Client: How can a binder cover a helical surface where oily side chains sit right beside glutamines, lysines and arginine? My target is a transposase IS200-like domain-containing protein, and the binder is a 94-residue minibinder.

The target sequence is: MPRKKKIWYPGAMYHIMCRGNHRQNIFWDDADRQFYLMTLLQVKQLYPFFLYSYCLMDNHVHLQVETTDFEISKIMQRINKAYAVYFNEKYNFVGHLFQGRFQWELIDKDSYNLELSRYIHLNPVRAEIIKDPLDYHWSSYSAYILGTQENLVDTTKILEYFSEPKREKYKRFVEGNEVPGTDKLLLSP

The starting binder is: LNPVYVRASLALIEALRKRGDLSIDEIDDKVTRFLTFVYAVAHELEKEGFRLVEVYQITDGDNATLVAISERGGERVTVRYDARTGAQTVRRER

Folding the sequences together gives this model.
């Protein structure tokens, strides 16, 4: 199978996945998850991008990102470096925390962007960690449903697919119809 | 996200930008070291029941000192962090 061509331009939108080396957990406690989210905010402030959704699983991360002036590789390098520095210091970890380079898929259709947000927010449900996606504290779903107005998550672009009441309609879109085996970006939870 | 940690991170970024002598990569590296330190100290204090309650900065010319305060009832731990050098002190009171 041919190697996937690396594509970047300002405004490119991606589904990003990072996985722990040998499928190890990259988050060992909730402070680690909190630090990873702080790293996203830090890099967002210094290398601006839009973050539309995220989900922090025990051994991998899903991000939905739109770039502006900085290449996606630069953004992800800074995020993964910052988190690895923290992890190595806290745990005296030796070796590579992440398995290789981040995985990416370019999102070139608006409808695909909406469906990706649903996929990412339902990941903990499909992994059978929880039944109600709003109960998972380590995803961006609460930013959409509760209007928490986090500095981290940019909800407007996704919510504008819906007329008012937008948040309620998004909730019904994510939770109301079961779509088992959605083929888009199916990754092991 | 804990709003106190968010304010601390943003305050440090702003202070380092005002120096004018650091690249974006250098600012990012310094913020990473600050957050790594604060989280390590906060982790140990949380085991003791403390919570990080306040962060502010003291600006003196081109230098900034961040002050982070954690509390448990009437007990207070103050951490000071020099943004230029990475130097830090921890002071317990009560």
């Amino acid at each position: 199978m041919p190697r996937k061509k690396k594509i970047w331009y300002p405004g490119a939108m991606y589904h990003i996945m990072c996985r722990g080396n040998h499928r190890q957990n990259i988050f060992w406690d909730d402070a680690d998850r909190q630090f990873y989210l702080m790293t996203l905010l830090q890099v967002k402030q210094l290398y601006p991008f839009f973050l539309y959704s995220y989900c922090l699983m025990d051994n991998h991360v899903h991000l939905q990102v739109e770039t502006t002036d900085f290449e996606i590789s630069k953004i992800m390098q800074r995020i993964n470096k910052a988190y690895a520095v923290y992890f190595n210091e806290k745990y005296n970890f030796v070796g590579h925390l992440f398995q290789g380079r981040f995985q990416w898929e370019l999102i070139d259709k608006d409808s695909y962007n909406l469906e990706l947000s649903r996929y990412i927010h339902l990941n903990p449900v499909r992994a059978e960690i929880i039944k109600d996606p709003l109960d998972y504290h380590w995803s961006s779903y609460s930013a959409y449903i509760l209007g928490t107005q986090e500095n981290l998550v940019d909800t407007t672009k996704i919510l504008e697919y819906f007329s008012e009441p937008k948040r309620e309609k998004y909730k019904r879109f994510v939770e109301g119809n079961e779509v088992p085996g959605t083929d888009k970006l199916l990754l092991s939870p | 996200l804990n709003p106190v940690y968010v304010r601390a991170s943003l305050a440090l970024i702003e202070a380092l930008r005002k120096r004018g002598d650091l690249s974006i990569d250098e600012i990012d590296d310094k913020v990473t070291r600050f957050l790594t330190f604060v989280y390590a100290v906060a982790h140990e204090l949380e085991k003791e029941g403390f919570r990080l309650v306040e962060v502010y900065q003291i600006t003196d010319g081109d230098n900034a000192t961040l002050v982070a305060i954690s509390e448990r009832g009437g007990e207070r731990v103050t951490v000071r962090y020099d943004a230029r050098t990475g130097a830090q002190t921890v002071r317990r009171e009560r």

Consultant: It has to bury the greasy groups while leaving the polar ones a partner or access to water. This design approaches the site with its first two helices. Every structure and binding effect we discuss is inferred by computation rather than measured.

Client: Does Y39F damage binding to the target?

Consultant: It doesn't; predicted binding improves. Tyr39, on the binder's second helix, lies against target Gln34, Phe35 and Met38. Phenylalanine keeps the first two and meets Tyr86 in place of Met38, while binder Asn2 and Tyr5 gain contacts with target Gln34. A ring without the hydroxyl may settle more easily into this aromatic patch. This mutant becomes the current lead.

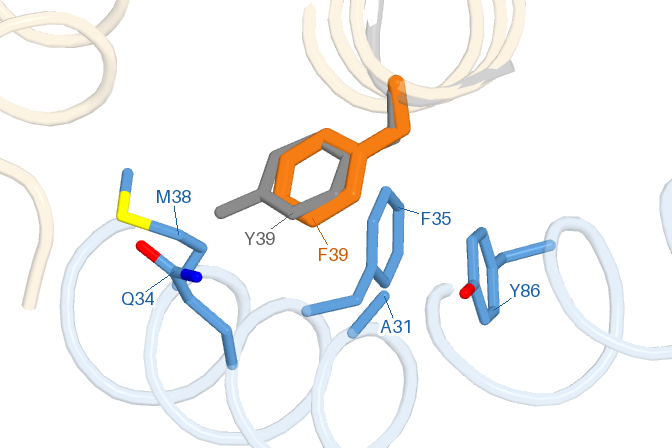
Y39F, with the old side chain in gray, the new one in orange, and target Ala31, Gln34, Phe35, Met38 and Tyr86 in blue. Only one of the repeated predictions is pictured each time, with dashes for its possible hydrogen bonds; the text goes by what most predictions agree on, which may be fewer bonds.

Client: Help me understand the effect of L10F on how well the binder recognises the target.

Consultant: Predicted recognition looks essentially the same. Leu10, on the binder's first helix, rests against target Gln45, and phenylalanine also reaches Leu41 and Asn151. The wider footprint brings no evident benefit, so leucine stays.

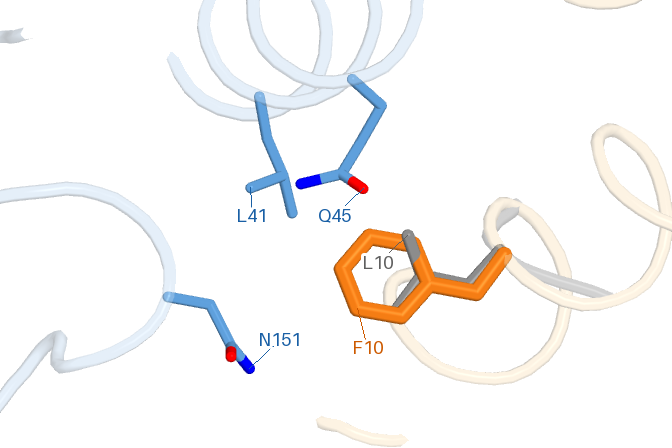
L10F beside target Leu41, Gln45 and Asn151.

Client: Does Y5I+F39Y make this a weaker binder?

Consultant: Not weaker in the predictions, just equivalent. On the first helix, binder Tyr5 touches target Gln34 and Met38, whereas isoleucine only grazes Met38. Restoring binder Tyr39 trades target Tyr86 for Met38, and the hydrogen bond from binder Asn2 disappears. These losses don't explain the level result, and the lead is unchanged.

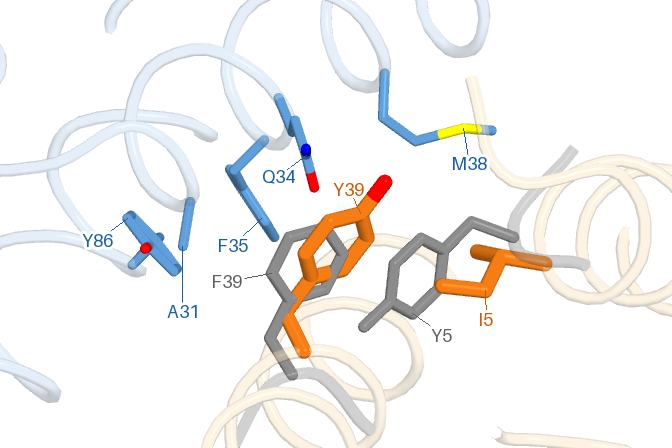
Y5I+F39Y with target Ala31, Gln34, Phe35, Met38 and Tyr86.

Client: Assess whether D28S damages binding.

Consultant: It doesn't; modelled binding is stable. Binder Asp28, on the second helix, hydrogen-bonds to target Gln42, fits against Leu46 and Tyr47, and forms a salt bridge with Arg78. Serine gives up the charge and the packing but hydrogen-bonds to both Gln42 and Arg78, which may be compensation enough. The lead keeps aspartate.

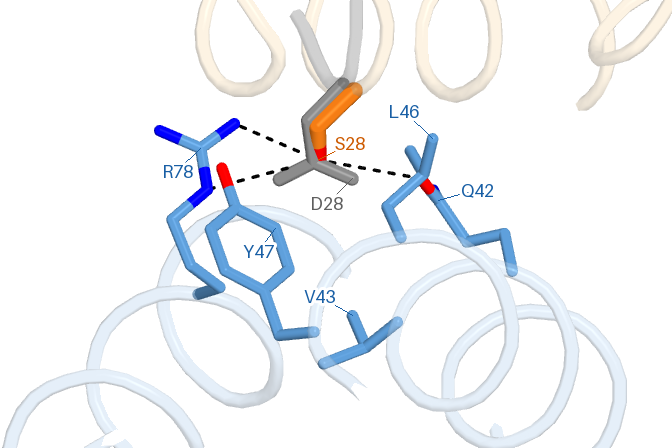
D28S among target Gln42, Val43, Leu46, Tyr47 and Arg78.

Client: What does T36S do to recognition?

Consultant: It is predicted to stay much the same. Binder Thr36, further along that helix, touches target Glu89. Serine, lacking the methyl group, contacts target Phe35 instead, and binder Arg33 picks up a salt bridge with Glu89. The methyl seems dispensable, but the substitution isn't carried forward.

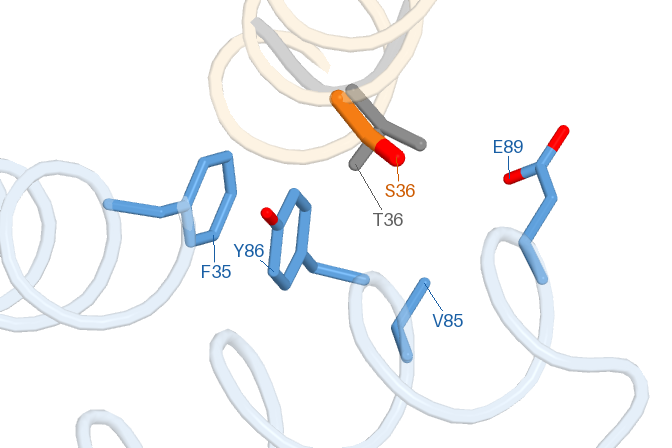
T36S near target Phe35, Val85, Tyr86 and Glu89.

Client: Might T36I weaken the binder?

Consultant: No, it is computed to be equivalent. Isoleucine exchanges the contact with target Glu89 for Phe35, Val85 and Tyr86, natural company for a nonpolar side chain. Binder Arg33 again pairs with Glu89, but binder Thr32 loses touch with Val85. Gains and losses may cancel, and threonine stays.

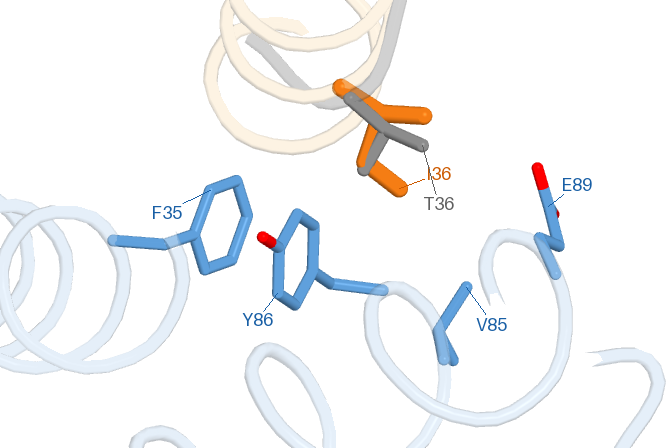
T36I near target Phe35, Val85, Tyr86 and Glu89.

Client: Does D28Q+T32Y harm binding?

Consultant: It does; predicted binding suffers. Binder Gln28 holds target Arg78 by a hydrogen bond in place of the salt bridge. A turn along the helix, binder Tyr32 keeps threonine's contacts with target Ala82 and Val85, and reaches Phe35 and the backbone of Tyr86. However, both positions lose their hydrogen bonds to target Gln42, and the binder's N-terminal end lets go of Gln34. A new bond from binder Ser9 to Gln42 apparently cannot compensate. Neither substitution can be blamed alone, and neither is kept.

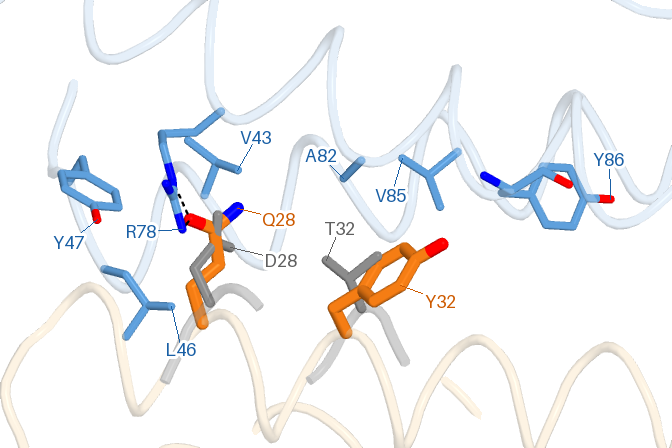
D28Q+T32Y with target Leu46, Tyr47, Arg78, Ala82, Val85 and Tyr86.

Client: How does D29M affect recognition?

Consultant: It looks essentially unchanged in the model. Binder Asp29, on the second helix, forms salt bridges with target Arg78 and Lys81, while methionine merely brushes Arg78. Those bridges may be worth little, as often happens when water competes for the charges. The lead retains aspartate.

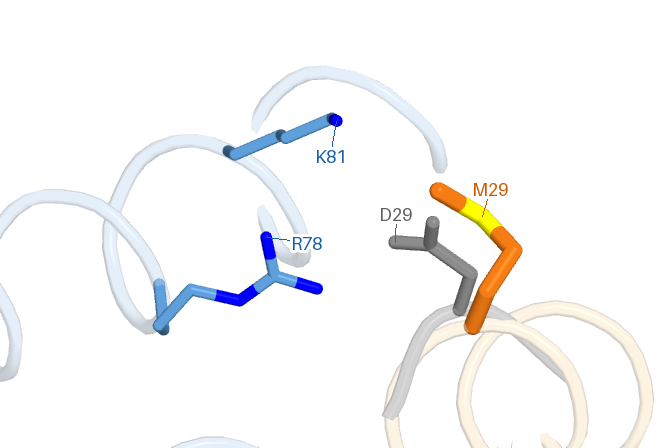
D29M beside target Arg78 and Lys81.

Client: Can you tell me if I27M+T32F gives a weaker binder?

Consultant: Not weaker, just comparable in predicted strength. Ile27, on the binder's second helix, leans on target Leu46, which methionine hardly reaches. Binder Phe32 still covers target Ala82 and Val85 but cannot hydrogen-bond to Gln42. Elsewhere, the binder's N-terminal end trades target Gln34 for Leu41, and binder Asp25 loses a hydrogen bond to Tyr47. A ring at position 32 therefore seems tolerable, at least in this pairing. The lead stands.

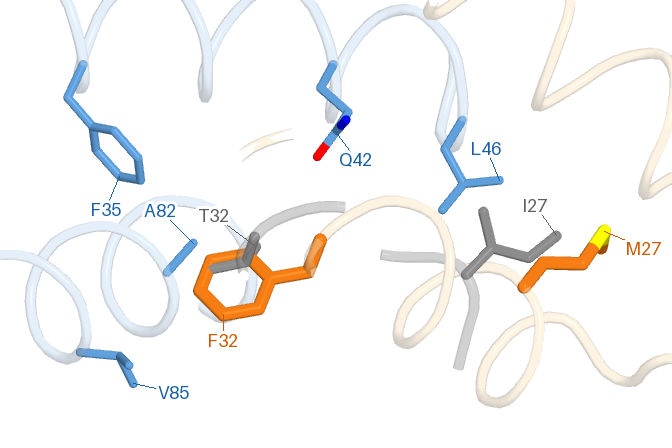
I27M+T32F with target Phe35, Gln42, Leu46, Ala82 and Val85.

Client: Assess whether L10R+D29F damages binding.

Consultant: It doesn't; binding is expected to hold steady. Binder Arg10 touches target Asn151 instead of Gln45. Binder Phe29 forfeits the salt bridges and only skims target Arg78. This fits the tolerance both positions show in the single mutants, and neither substitution is adopted.

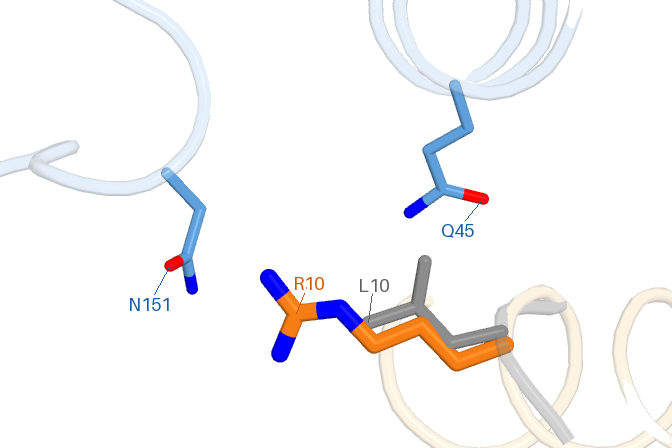
L10R beside target Gln45 and Asn151.

Client: What is the effect of I24L+D29P on recognition?

Consultant: Predicted recognition suffers badly. In the current lead, binder Ile24 nestles against target Leu46 and Tyr47, and binder Asp29 pairs with Arg78 and Lys81. The mutant cannot be placed reliably on the target, so its contacts are unknown. Proline lacks the backbone hydrogen a helix needs and plausibly disrupts the second helix, though the leucine may contribute. Both are dropped.

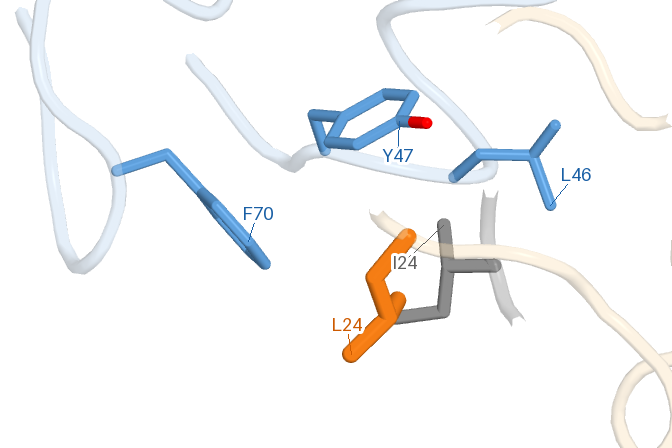
I24L, laid onto the current lead's pose, with target Leu46, Tyr47 and Phe70.

Client: Would K18R make the binder weaker?

Consultant: No, the two are predicted to be equivalent. Position 18, on the binder's first helix, makes no lasting contact with the target as either residue, and the positive charge is preserved. Lysine stays.

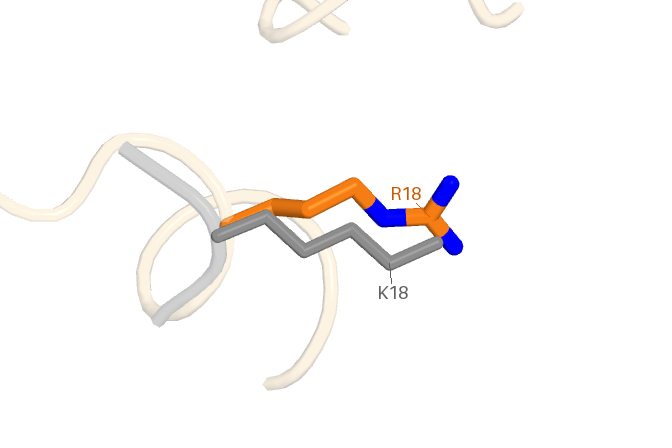
K18R, with no target residue close enough to be drawn.

Client: Does H43Q+Y81R damage binding?

Consultant: It doesn't; computed binding improves. His43, on the binder's second helix, touches target Lys90 in the starting design but has no steady partner in the current lead. Glutamine, whose amide both donates and accepts hydrogen bonds, bonds to the target's own Asp29 and Lys90 and rests against Ala31. On the binder's third strand, Arg81 just reaches target Glu89, where tyrosine has no regular contact. Binder Thr36 also gains target Tyr86. The glutamine offers the more obvious explanation, but the credit belongs to the pair, and both enter the current lead.

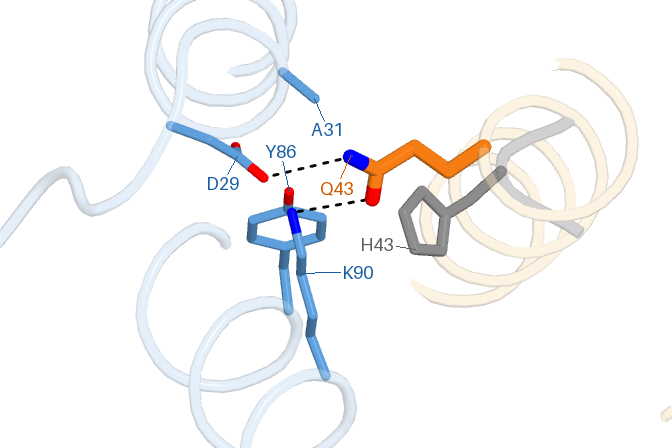
H43Q among target Asp29, Ala31, Tyr86 and Lys90.

Client: Help me understand what V55A does to recognition.

Consultant: Recognition is predicted to improve. Position 55 lies on the binder's first strand, and neither valine nor alanine consistently touches the target, so the contacts don't explain the gain. A smaller side chain might let the fold settle differently, but that is conjecture. This mutant becomes the current lead.

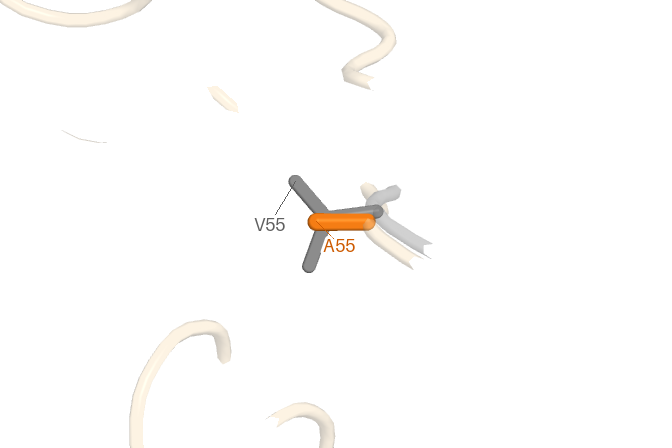
V55A, with no target residue close enough to be drawn.

Client: Is the R17A+D29P mutant a weaker binder?

Consultant: Yes, far weaker by prediction. Arg17, on the binder's first helix, hydrogen-bonds to the backbone of target Gln45, which an alanine side chain cannot do. Proline again removes the salt bridges of binder Asp29, and no trustworthy bound arrangement emerges. Since methionine and phenylalanine are tolerated there, helix distortion is a likelier cause than lost charge, although proline is never tested alone. The lead is unchanged.

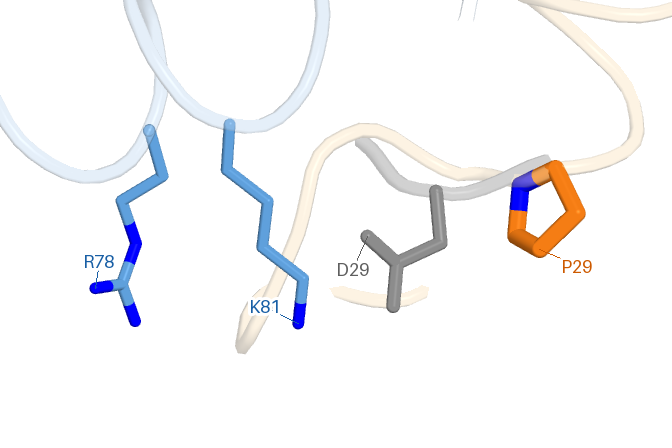
D29P beside target Arg78 and Lys81.

Client: Assess whether T36V damages binding.

Consultant: It doesn't; predicted binding is stable. Valine resembles threonine with a methyl in place of the hydroxyl, and it keeps target Tyr86 and Glu89 while adding Phe35. As with serine and isoleucine, the different contacts bring no clear advantage, so threonine remains.

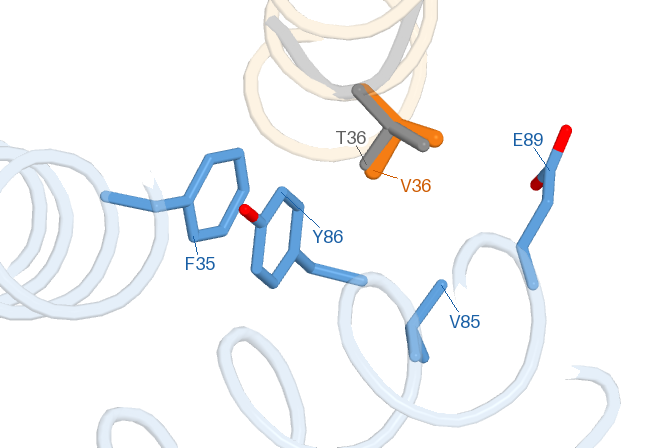
T36V near target Phe35, Val85, Tyr86 and Glu89.

Client: Which design comes out best overall?

Consultant: The one carrying Y39F+H43Q+V55A+Y81R. Its predicted binding is far better than the starting design's, and its interface is modelled with confidence.

Its sequence is: LNPVYVRASLALIEALRKRGDLSIDEIDDKVTRFLTFVFAVAQELEKEGFRLVEAYQITDGDNATLVAISERGGERVTVRRDARTGAQTVRRER

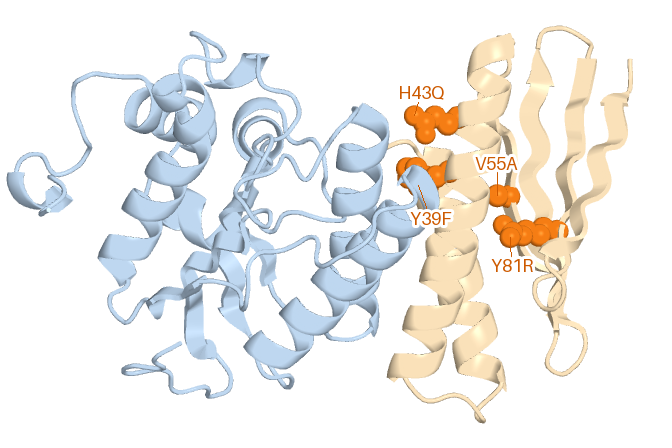
The whole final complex, with the target in pale blue, the binder in pale orange, and the side chains that differ from the start as orange spheres.

Client: So what does this target want from a binder?

Consultant: The predictions favor two helices that combine nonpolar cover with well-placed polar groups. Binder Leu1, Tyr5, Val6, Leu35 and Phe39 gather around target Met38, with the last two also on Phe35, while binder Ile13, Ile24 and Ile27 surround target Leu46. Phenylalanine beats tyrosine at position 39 in the direct comparison, although tyrosine paired with Ile5 holds level.

Among the polar contacts, binder Asp25 pairs with target Lys74, Arg17 holds the backbone of target Gln45, and Asp28 and Thr32 engage target Gln42. Position 28 also meets target Arg78, and either aspartate or serine serves there. The predictions further favor binder Gln43, linking target Asp29 and Lys90, together with binder Arg81, and a small alanine at position 55, away from the interface.

Binder positions 10, 29 and 36 accept varied side chains, and added hydrophobic bulk there earns no predicted gain. The things to avoid are the D28Q+T32Y combination and, above all, proline at position 29, within the helix that carries most of the interface.